Mutating a minibinder against a response regulatory domain

The target is a response regulatory domain-containing protein from Alphaproteobacteria.

Target sequence: MQVLIVESSPEIGRLWQRHLERQGMSVSLVAGQDEALQKLQTTAPDLIVLDLVLGDGSAFAIADYANYRHPDTRVIFTTNSSFFSDGSIFQHVANACAFLPKEVDPEDLTAMVEHYGKAAS

Starting binder sequence: SKEERMRRLLDEYIRLLKEARSYEETLRIVREYLRRAERDFPEEYAEFYEVLKHLQELFAARFQ

Predicted starting complex, target first:
């Protein structure tokens, strides 16, 4: 399973990367929109873990590009607010499969990534 | 409660976007609701900004 993490905090991003890699996943970590779009031009990940609020760029621009170029790629958004993690906006994002708070336990994130990555296959 | 007020703002916003009759009307709606979100929910504003702008673009695509 190939996973792309788009996260501006290197500490959080590396923590998530280590947990996913321990489960045998191939993980790329980028910090913002430009790097994410460059990676998506050459790679079709199975799943993207995508920070809803990026310091540089737009999360939905990344998700829309992924949906266009890689329609089987799934997206898990991460968010600072529990209000947005209830999934009420899923019907408006074609490739989104979950919204998770950033305080999520890395083991719970790993389980969600395994679940949605396997469901795609 | 704060969560109920945020839900009401988002539900009202979506309803207005569905009823909008032009691209320009969707721009007026998103500007108003971004102002309300910044005023009333400053801690969540960055997330509201991303969500409200995305929804405006989705609904506005009907006019292009």
């Amino acid at each position: 399973m190939q996973v792309l993490i788009v996260e501006s905090s290197p500490e959080i991003g590396r923590l998530w990367q280590r947990h996913l890699e321990r489960q045998g996943m191939s993980v790329s970590l980028v910090a913002g929109q430009d790097e994410a779009l460059q990676k998506l031009q050459t790679t079709a990940p199975d799943l993207i873990v995508l920070d809803l609020v990026l310091g540089d760029g737009s999360a939905f621009a990344i998700a829309d590009y992924a949906n266009y170029r890689h329609p089987d790629t799934r997206v898990i958004f991460t968010t600072n607010s529990s209000f947005f993690s209830d999934g009420s906006i899923f019907q408006h994002v074609a490739n989104a499969c979950a919204f998770l708070p950033k305080e999520v336990d890395p083991e719970d994130l790993t389980a969600m990534v395994e679940h949605y990555g396997k469901a795609a296959s | 409660s704060k969560e109920e007020r945020m839900r009401r703002l988002l539900d009202e916003y979506i309803r207005l976007l569905k009823e909008a009759r032009s691209y320009e009307e969707t721009l007026r709606i998103v500007r108003e609701y971004l102002r309300r979100a910044e005023r009333d929910f400053p801690e969540e504003y960055a997330e509201f900004y991303e969500v409200l702008k995305h929804l405006q673009e989705l609904f506005a695509a009907r006019f292009q």

All structures and binding outcomes here come from computational prediction, not from measurement.

Problem: The starting binder is our first reference. What do E3Y in helix 1 and L58S in helix 3 do to it?

Solution: Predicted affinity increases, and this variant becomes the reference. E3 holds a negative charge near the target's acidic D86, whereas Y3 rests against target F83. S58 gives up the leucine's contact with target H92. Trading repulsion for aromatic packing is a plausible cause, though the two mutations are not separated here.

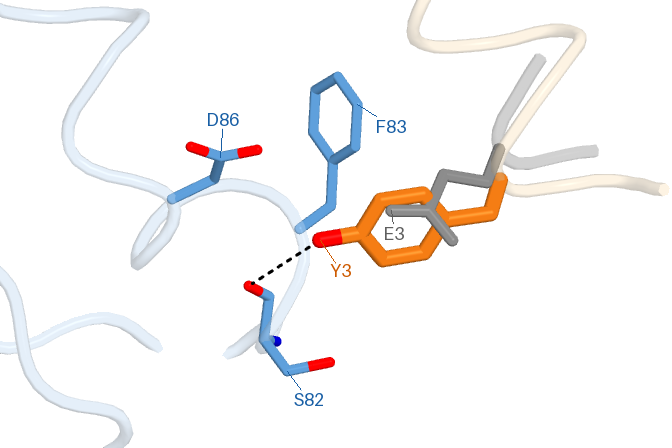
E3Y near target S82, F83 and D86, with the old side chain gray, the new one orange and target residues blue. In every panel, a dashed line is a polar contact in that particular model; a bond that most other predictions lack is treated as absent in the text.

Problem: What follows from Y3E, together with E38K in helix 2 and Q56F in helix 3?

Solution: The variant scores below the reference and is dropped. E3 only grazes target F83, and binder F48 loses that ring too. Positions 38 and 56 make no lasting target contact before or after, so suspicion falls on losing the tyrosine.

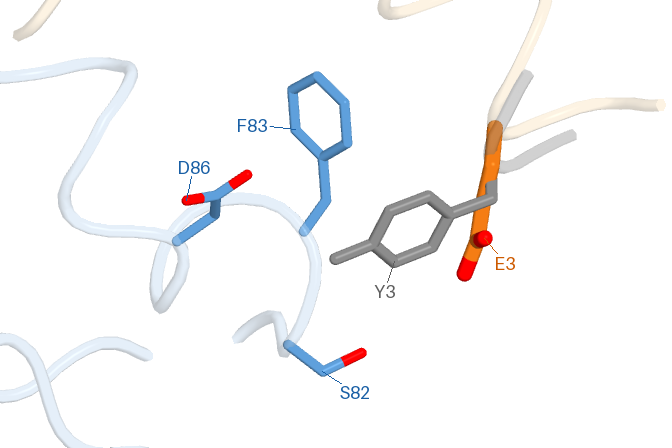
Y3E beside target S82, F83 and D86.

Problem: How does the binder fare with E44D in a loop, plus E50R and V51S in helix 3?

Solution: It is predicted to bind far worse and cannot be placed reliably on the target. In the reference, which stays, E50 lies against target F60 and V51 against target F84 and F90. A small polar serine probably suits those rings poorly, but the charge reversal at 50 could also contribute.

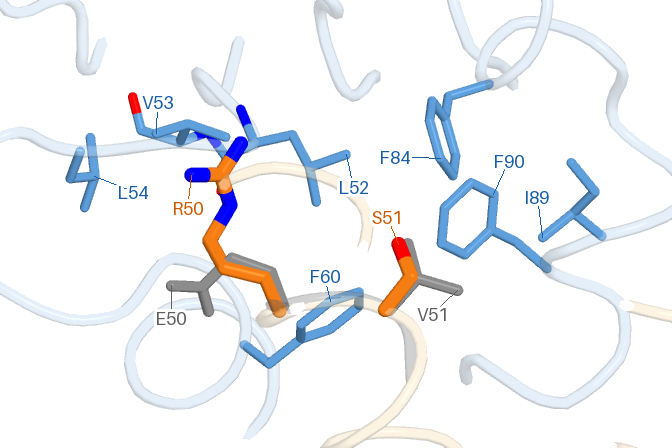
V51S and E50R overlaid on the earlier pose, near target F60, F84, I89 and F90.

Problem: What happens with R31E in helix 2 and F48W and H54M in helix 3?

Solution: Predicted affinity increases greatly, and all three mutations enter the reference. Where H54 touches only target F60, M54 also reaches target F77, V93 and F99, suggesting that a flexible, nonpolar chain fits this hydrophobic patch. W48 keeps the contacts with target F83 and F84, and position 31 stays out of the interface. Elsewhere, binder E50 gains a hydrogen bond to target S58, while binder E47 loses its bonds to the target backbone.

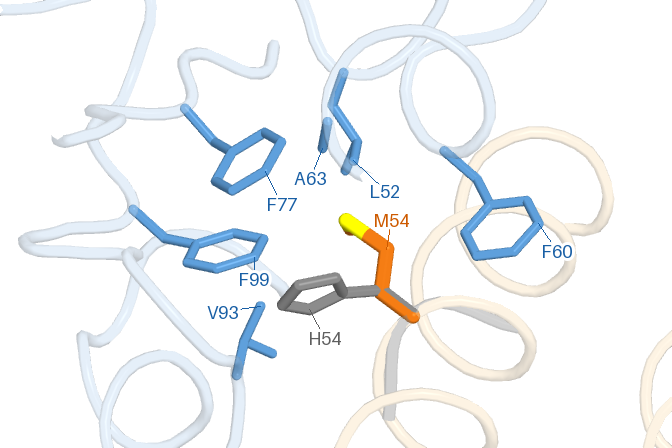
H54M among target F60, F77, V93 and F99, with the old binder overlaid on the new pose.

Problem: Do Y3N and the helix 3 mutations A46F and S58L help or hurt?

Solution: They are predicted to diminish binding sharply, leaving no trustworthy pose, and are discarded. In the reference, Y3 now hydrogen bonds to target D86, S58 bonds to the backbone of target A94, and A46 sits against target V53. Lost bonds and crowding by the bulky F46 are both possible causes.

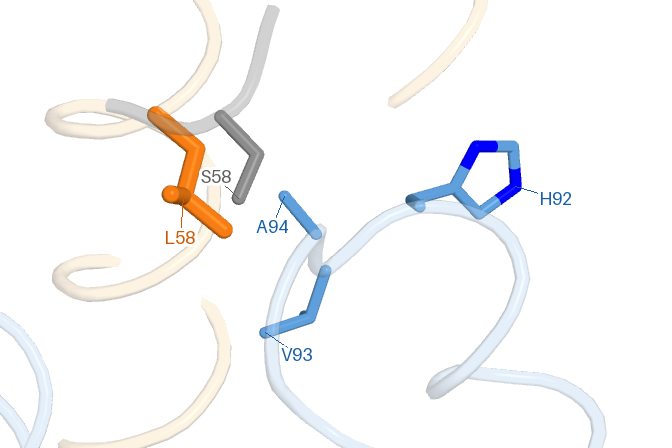
S58L beside target H92, V93 and A94.

Problem: What is the effect of E44Q in the loop with L55K in helix 3?

Solution: Predicted affinity decreases, so the reference stands. Either residue at 44 merely brushes target F84. L55 lies against target H92 and V93, while K55 meets target F90 and V93, where a charge is probably unwelcome. Binder R7 also loses its salt bridge to target D86.

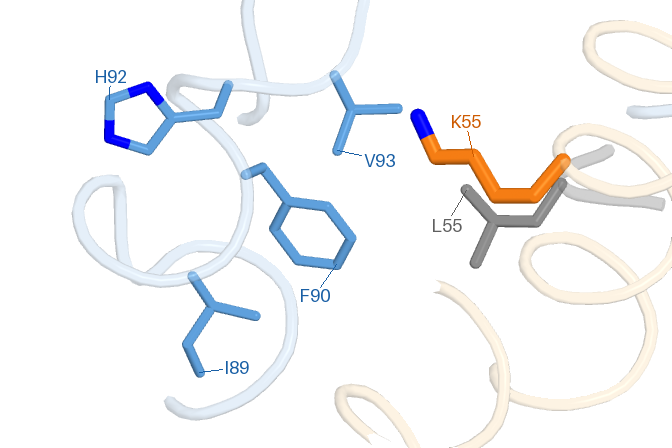
L55K near target I89, F90, H92 and V93.

Problem: How do M6I and R7K in helix 1 perform alongside A46V?

Solution: The variant scores far below the reference and is set aside. R7 lies on target F83, pairs with target D86 and hydrogen bonds to target S88. K7 keeps none of this, suggesting that charge alone cannot replace arginine's broad, flat end group. I6 also loses the methionine's contact with target F84, while V46 still touches target V53.

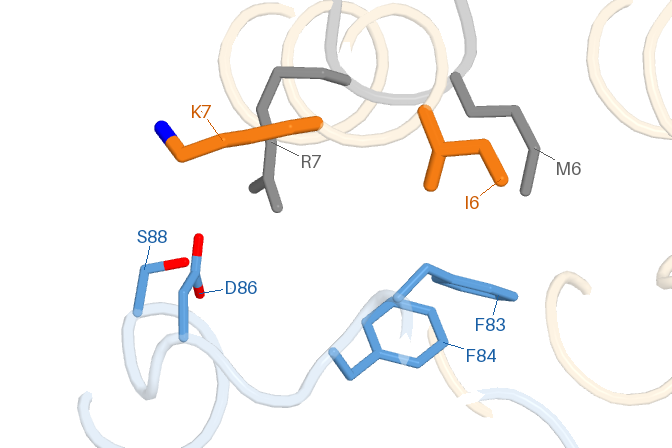
R7K and M6I with target F83, F84, D86 and S88.

Problem: What if M6F and S58Y add an aromatic ring to each of helices 1 and 3?

Solution: Predicted affinity decreases steeply, with no dependable pose, and neither mutation is kept. The reference fits flexible M6 against target F83 and F84, and small S58 against target V93 and the A94 backbone. Rigid rings may be too bulky at either site.

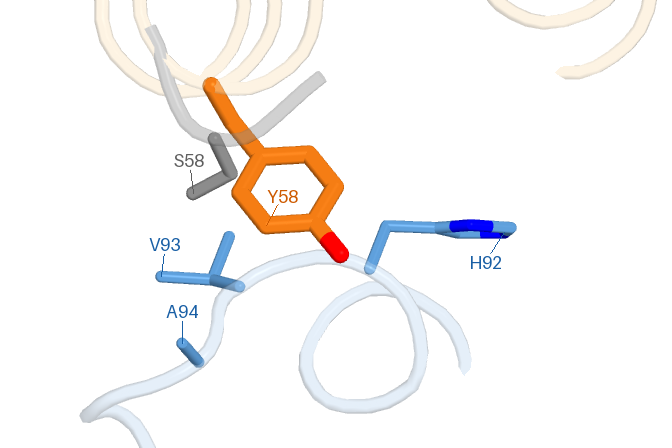
S58Y near target H92, V93 and A94.

Problem: Where do A46P and S58R, both in helix 3, leave the design?

Solution: It scores below the reference, which is retained. R58 forms a salt bridge with target D64 and bonds to the backbone of target H92, but gives up the serine's hold on target V93 and A94. P46 still meets target V53, and binder R7 loses its bond to target S88. The new bridge apparently cannot cover the losses.

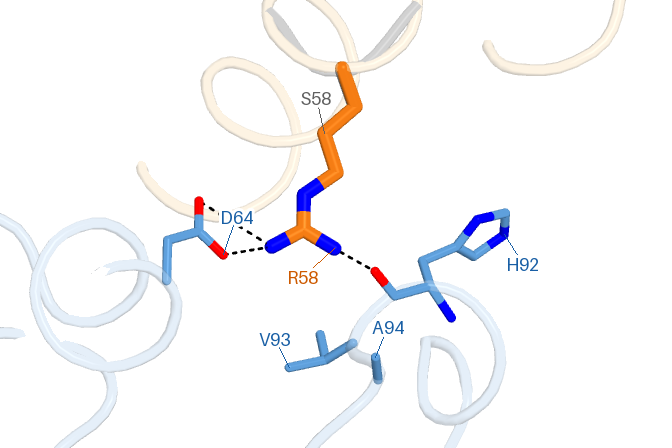
S58R with target D64, H92, V93 and A94, the old binder overlaid on the new pose.

Problem: What comes of combining Y3M with E57K and S58L in helix 3?

Solution: The combination is predicted to bind worse and is not adopted. K57 turns a repulsion from target D64 into a salt bridge. However, M3 cannot make the tyrosine's hydrogen bond to target D86, nor L58 the serine's to target A94. Those bonds may matter more than the charge pair.

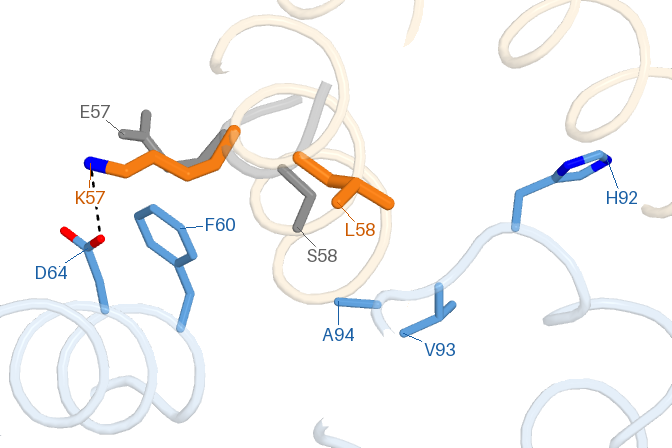
S58L and E57K near target F60, D64, V93 and A94.

Problem: How does helix 3 respond to V51M and L55N?

Solution: The pair is predicted to diminish binding, leaving the reference in place. M51 reaches target F99 but leaves target L52, and binder M54 loses F99, so one methionine may simply displace the other. N55 trades the leucine's packing against target H92 and V93 for a hydrogen bond to the H92 backbone.

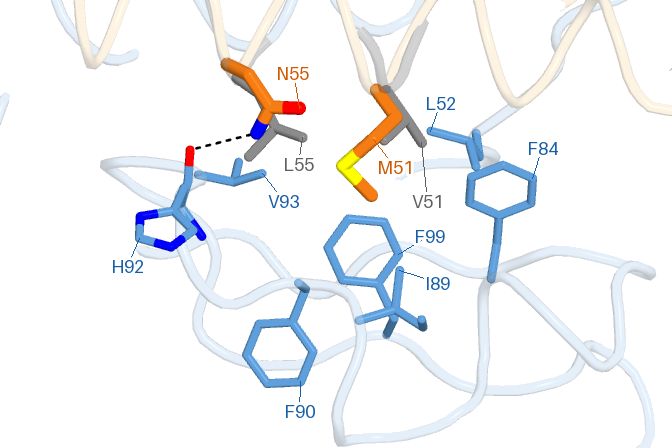
V51M and L55N among target L52, F84, H92, V93 and F99.

Problem: What do W48F, M54H and Q56F do together in helix 3?

Solution: The result scores far below the reference and is rejected. F48 still contacts target F83 and F84, and F56 finds no stable partner. H54 keeps target F60 but lacks the methionine's reach to target F77, V93 and F99, which seems the likeliest cause.

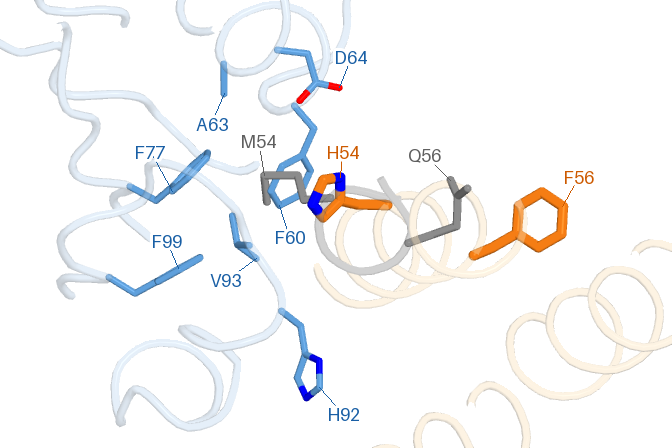
M54H and Q56F with target F60, F77, V93 and F99.

Problem: What about L9F in helix 1 and A60G in helix 3?

Solution: They are predicted to boost binding, and both join the reference. Neither position has a persistent target contact before or after. Binder E44 settles against target F84 as binder M6 leaves it, but the contacts do not explain the gain.

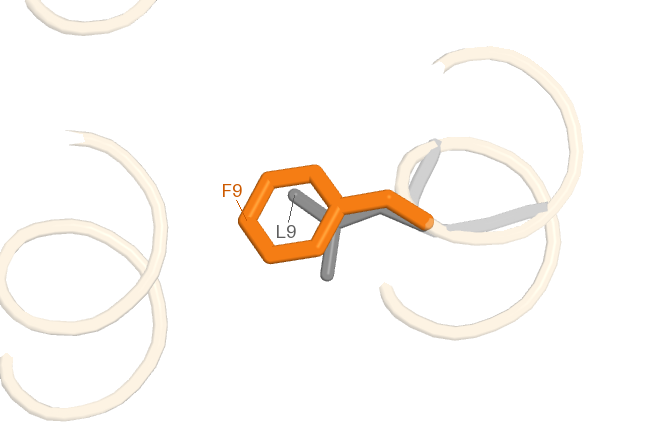
L9F, with no target residue near enough to be drawn.

Problem: How does the binder score with R7Q and L55K?

Solution: Far below the reference, so neither is carried forward. Q7 still touches target F83, but lacks the arginine's salt bridge to target D86 and hydrogen bond to target S88. K55 leaves target H92 and bonds to the backbone of target I89. Both positions have changed in earlier losing steps, and both may contribute here.

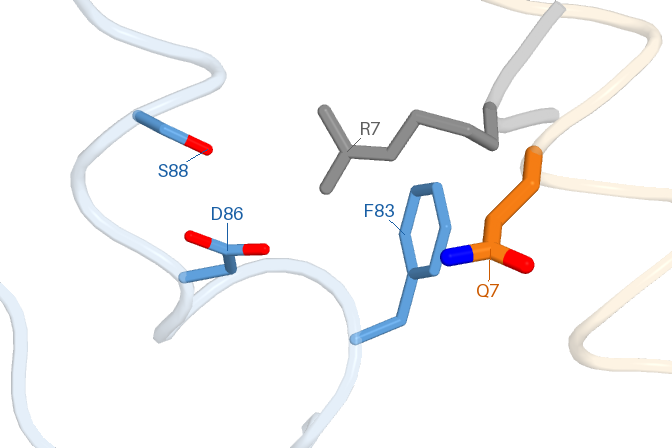
R7Q beside target F83, D86 and S88.

Problem: What results from I14M in helix 1 and K53R in helix 3?

Solution: Predicted affinity is essentially unchanged, and the reference stays. M14 meets target H92 as the isoleucine does, and R53 lies along target F60 like the lysine. Similar chemistry seems to do the same job at both sites.

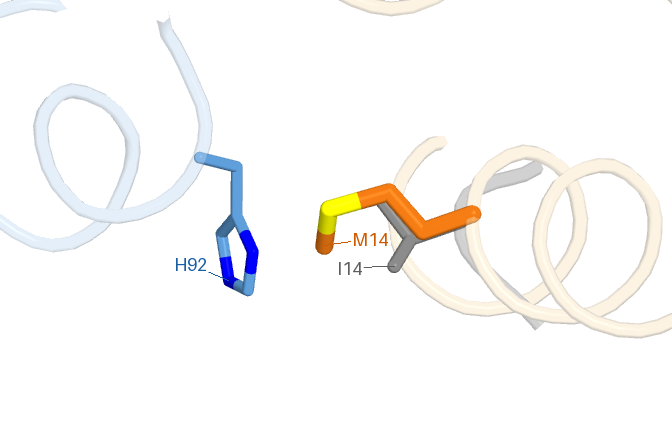
I14M next to target H92.

Problem: What happens when helix 3 takes W48R and L55I?

Solution: The variant is predicted to bind far worse, its placement is uncertain, and it is dropped. In the reference, W48 covers target F83 and F84, and L55 touches target H92. A charged side chain may suit the two phenylalanines poorly, though isoleucine's different branching could also play a part.

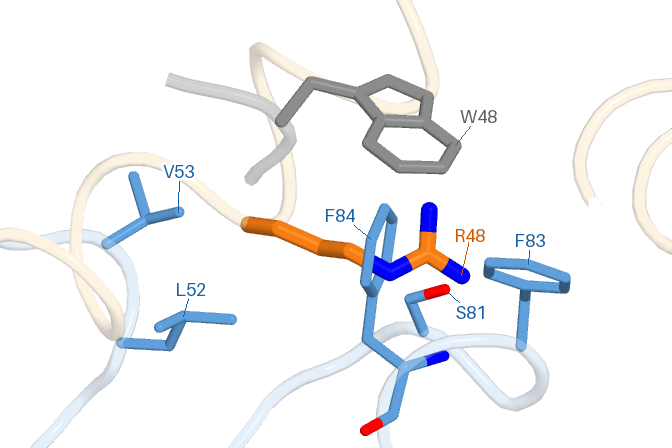
W48R overlaid on the earlier pose, near target L52, V53, F83 and F84.

Problem: How does the design do with E31R and W48F, which restore two starting residues?

Solution: It scores about level with the reference, which keeps E31 and W48. F48 loses target F83 but holds target F84, so the smaller ring seems sufficient, and position 31 remains outside the interface. Since this step undoes both companions of H54M at little cost, it points to M54 as the main source of that earlier gain.

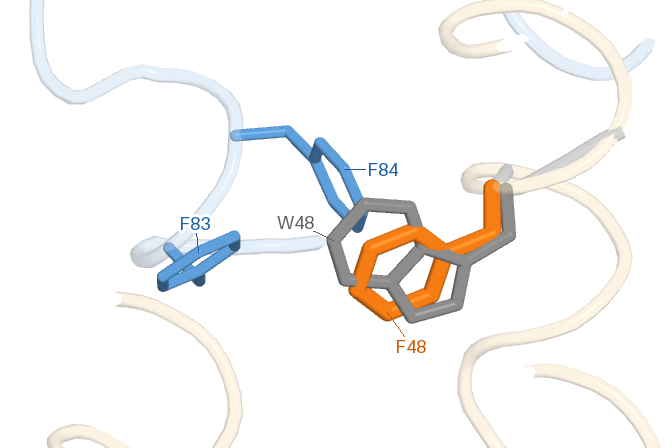
W48F with target F83 and F84.

Problem: What do M54F and S58K bring to helix 3?

Solution: Predicted affinity decreases, and the reference holds. F54 touches target F60, H92 and V93 but misses target F77, perhaps because a ring cannot bend as methionine does. K58 keeps a bond to the backbone of target H92 but loses the one to target A94. Binder R7 also parts from target D86 and S88.

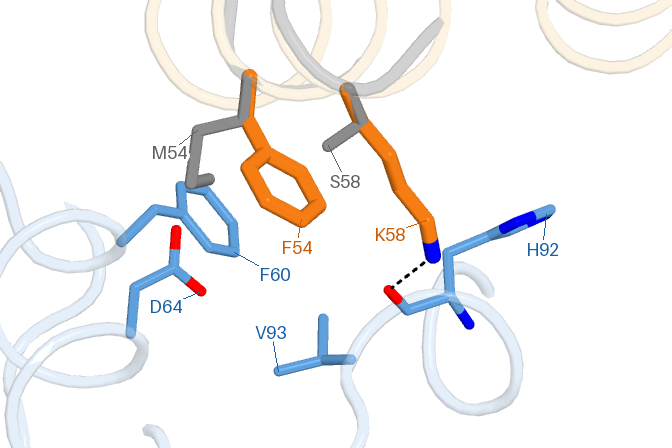
M54F and S58K near target F60, D64, H92 and V93, with the old binder overlaid on the new pose.

Problem: What if E47Y, K53M and E57W replace three charged residues of helix 3?

Solution: This variant is predicted to bind worse and is not kept. Y47 retains target V53 and F84 but exchanges target L52 for S81. M53 and W57 stay against target F60, and W57 adds target N67 while removing the repulsion from target D64. These contacts offer no clear reason for the decline.

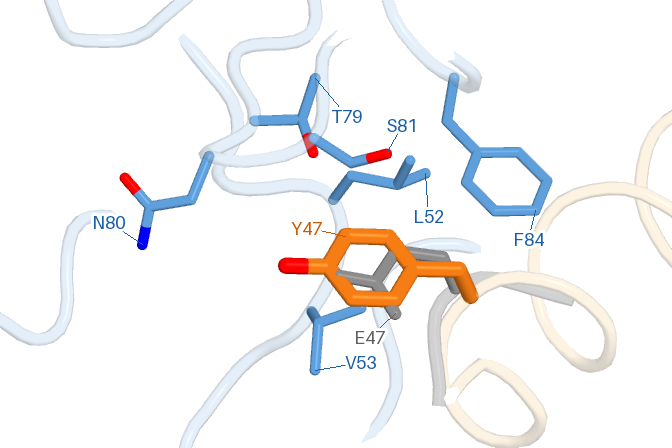
E47Y among target L52, V53, S81 and F84.

The best design overall carries E3Y, L9F, R31E, F48W, H54M, L58S and A60G. It scores far above the starting binder, and its interface is predicted with confidence.

Final binder sequence: SKYERMRRFLDEYIRLLKEARSYEETLRIVEEYLRRAERDFPEEYAEWYEVLKMLQESFGARFQ

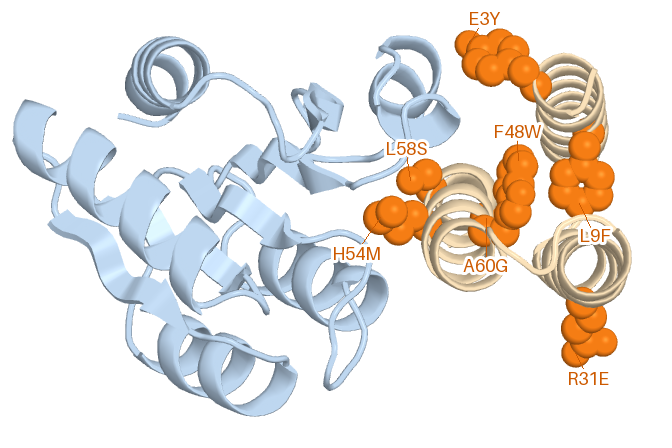
The final complex, with the target pale blue, the binder pale orange and side chains that differ from the start as orange spheres.

The predictions favor a binder that covers the target's hydrophobic residues with helices 1 and 3 and adds a few well-placed polar bonds. On helix 1, they favor tyrosine at 3 and arginine at 7, each combining packing against target F83 with a polar link to target D86, supported by binder M6 and L10.

On helix 3, the best-supported preference is methionine at 54, reaching target F60, F77 and V93. The predictions also favor an aromatic ring at 48 against target F84, a compact nonpolar valine at 51, leucine at 55 against target H92, a small alanine at 46, and serine at 58 to bond with the target backbone.

They disfavor designs that replace R7, put charged or polar residues at 48, 51 or 55, or enlarge 46 or 58, and a salt bridge to target D64 rescues neither variant that forms one. Because every step combines mutations, these preferences for single positions remain inferences.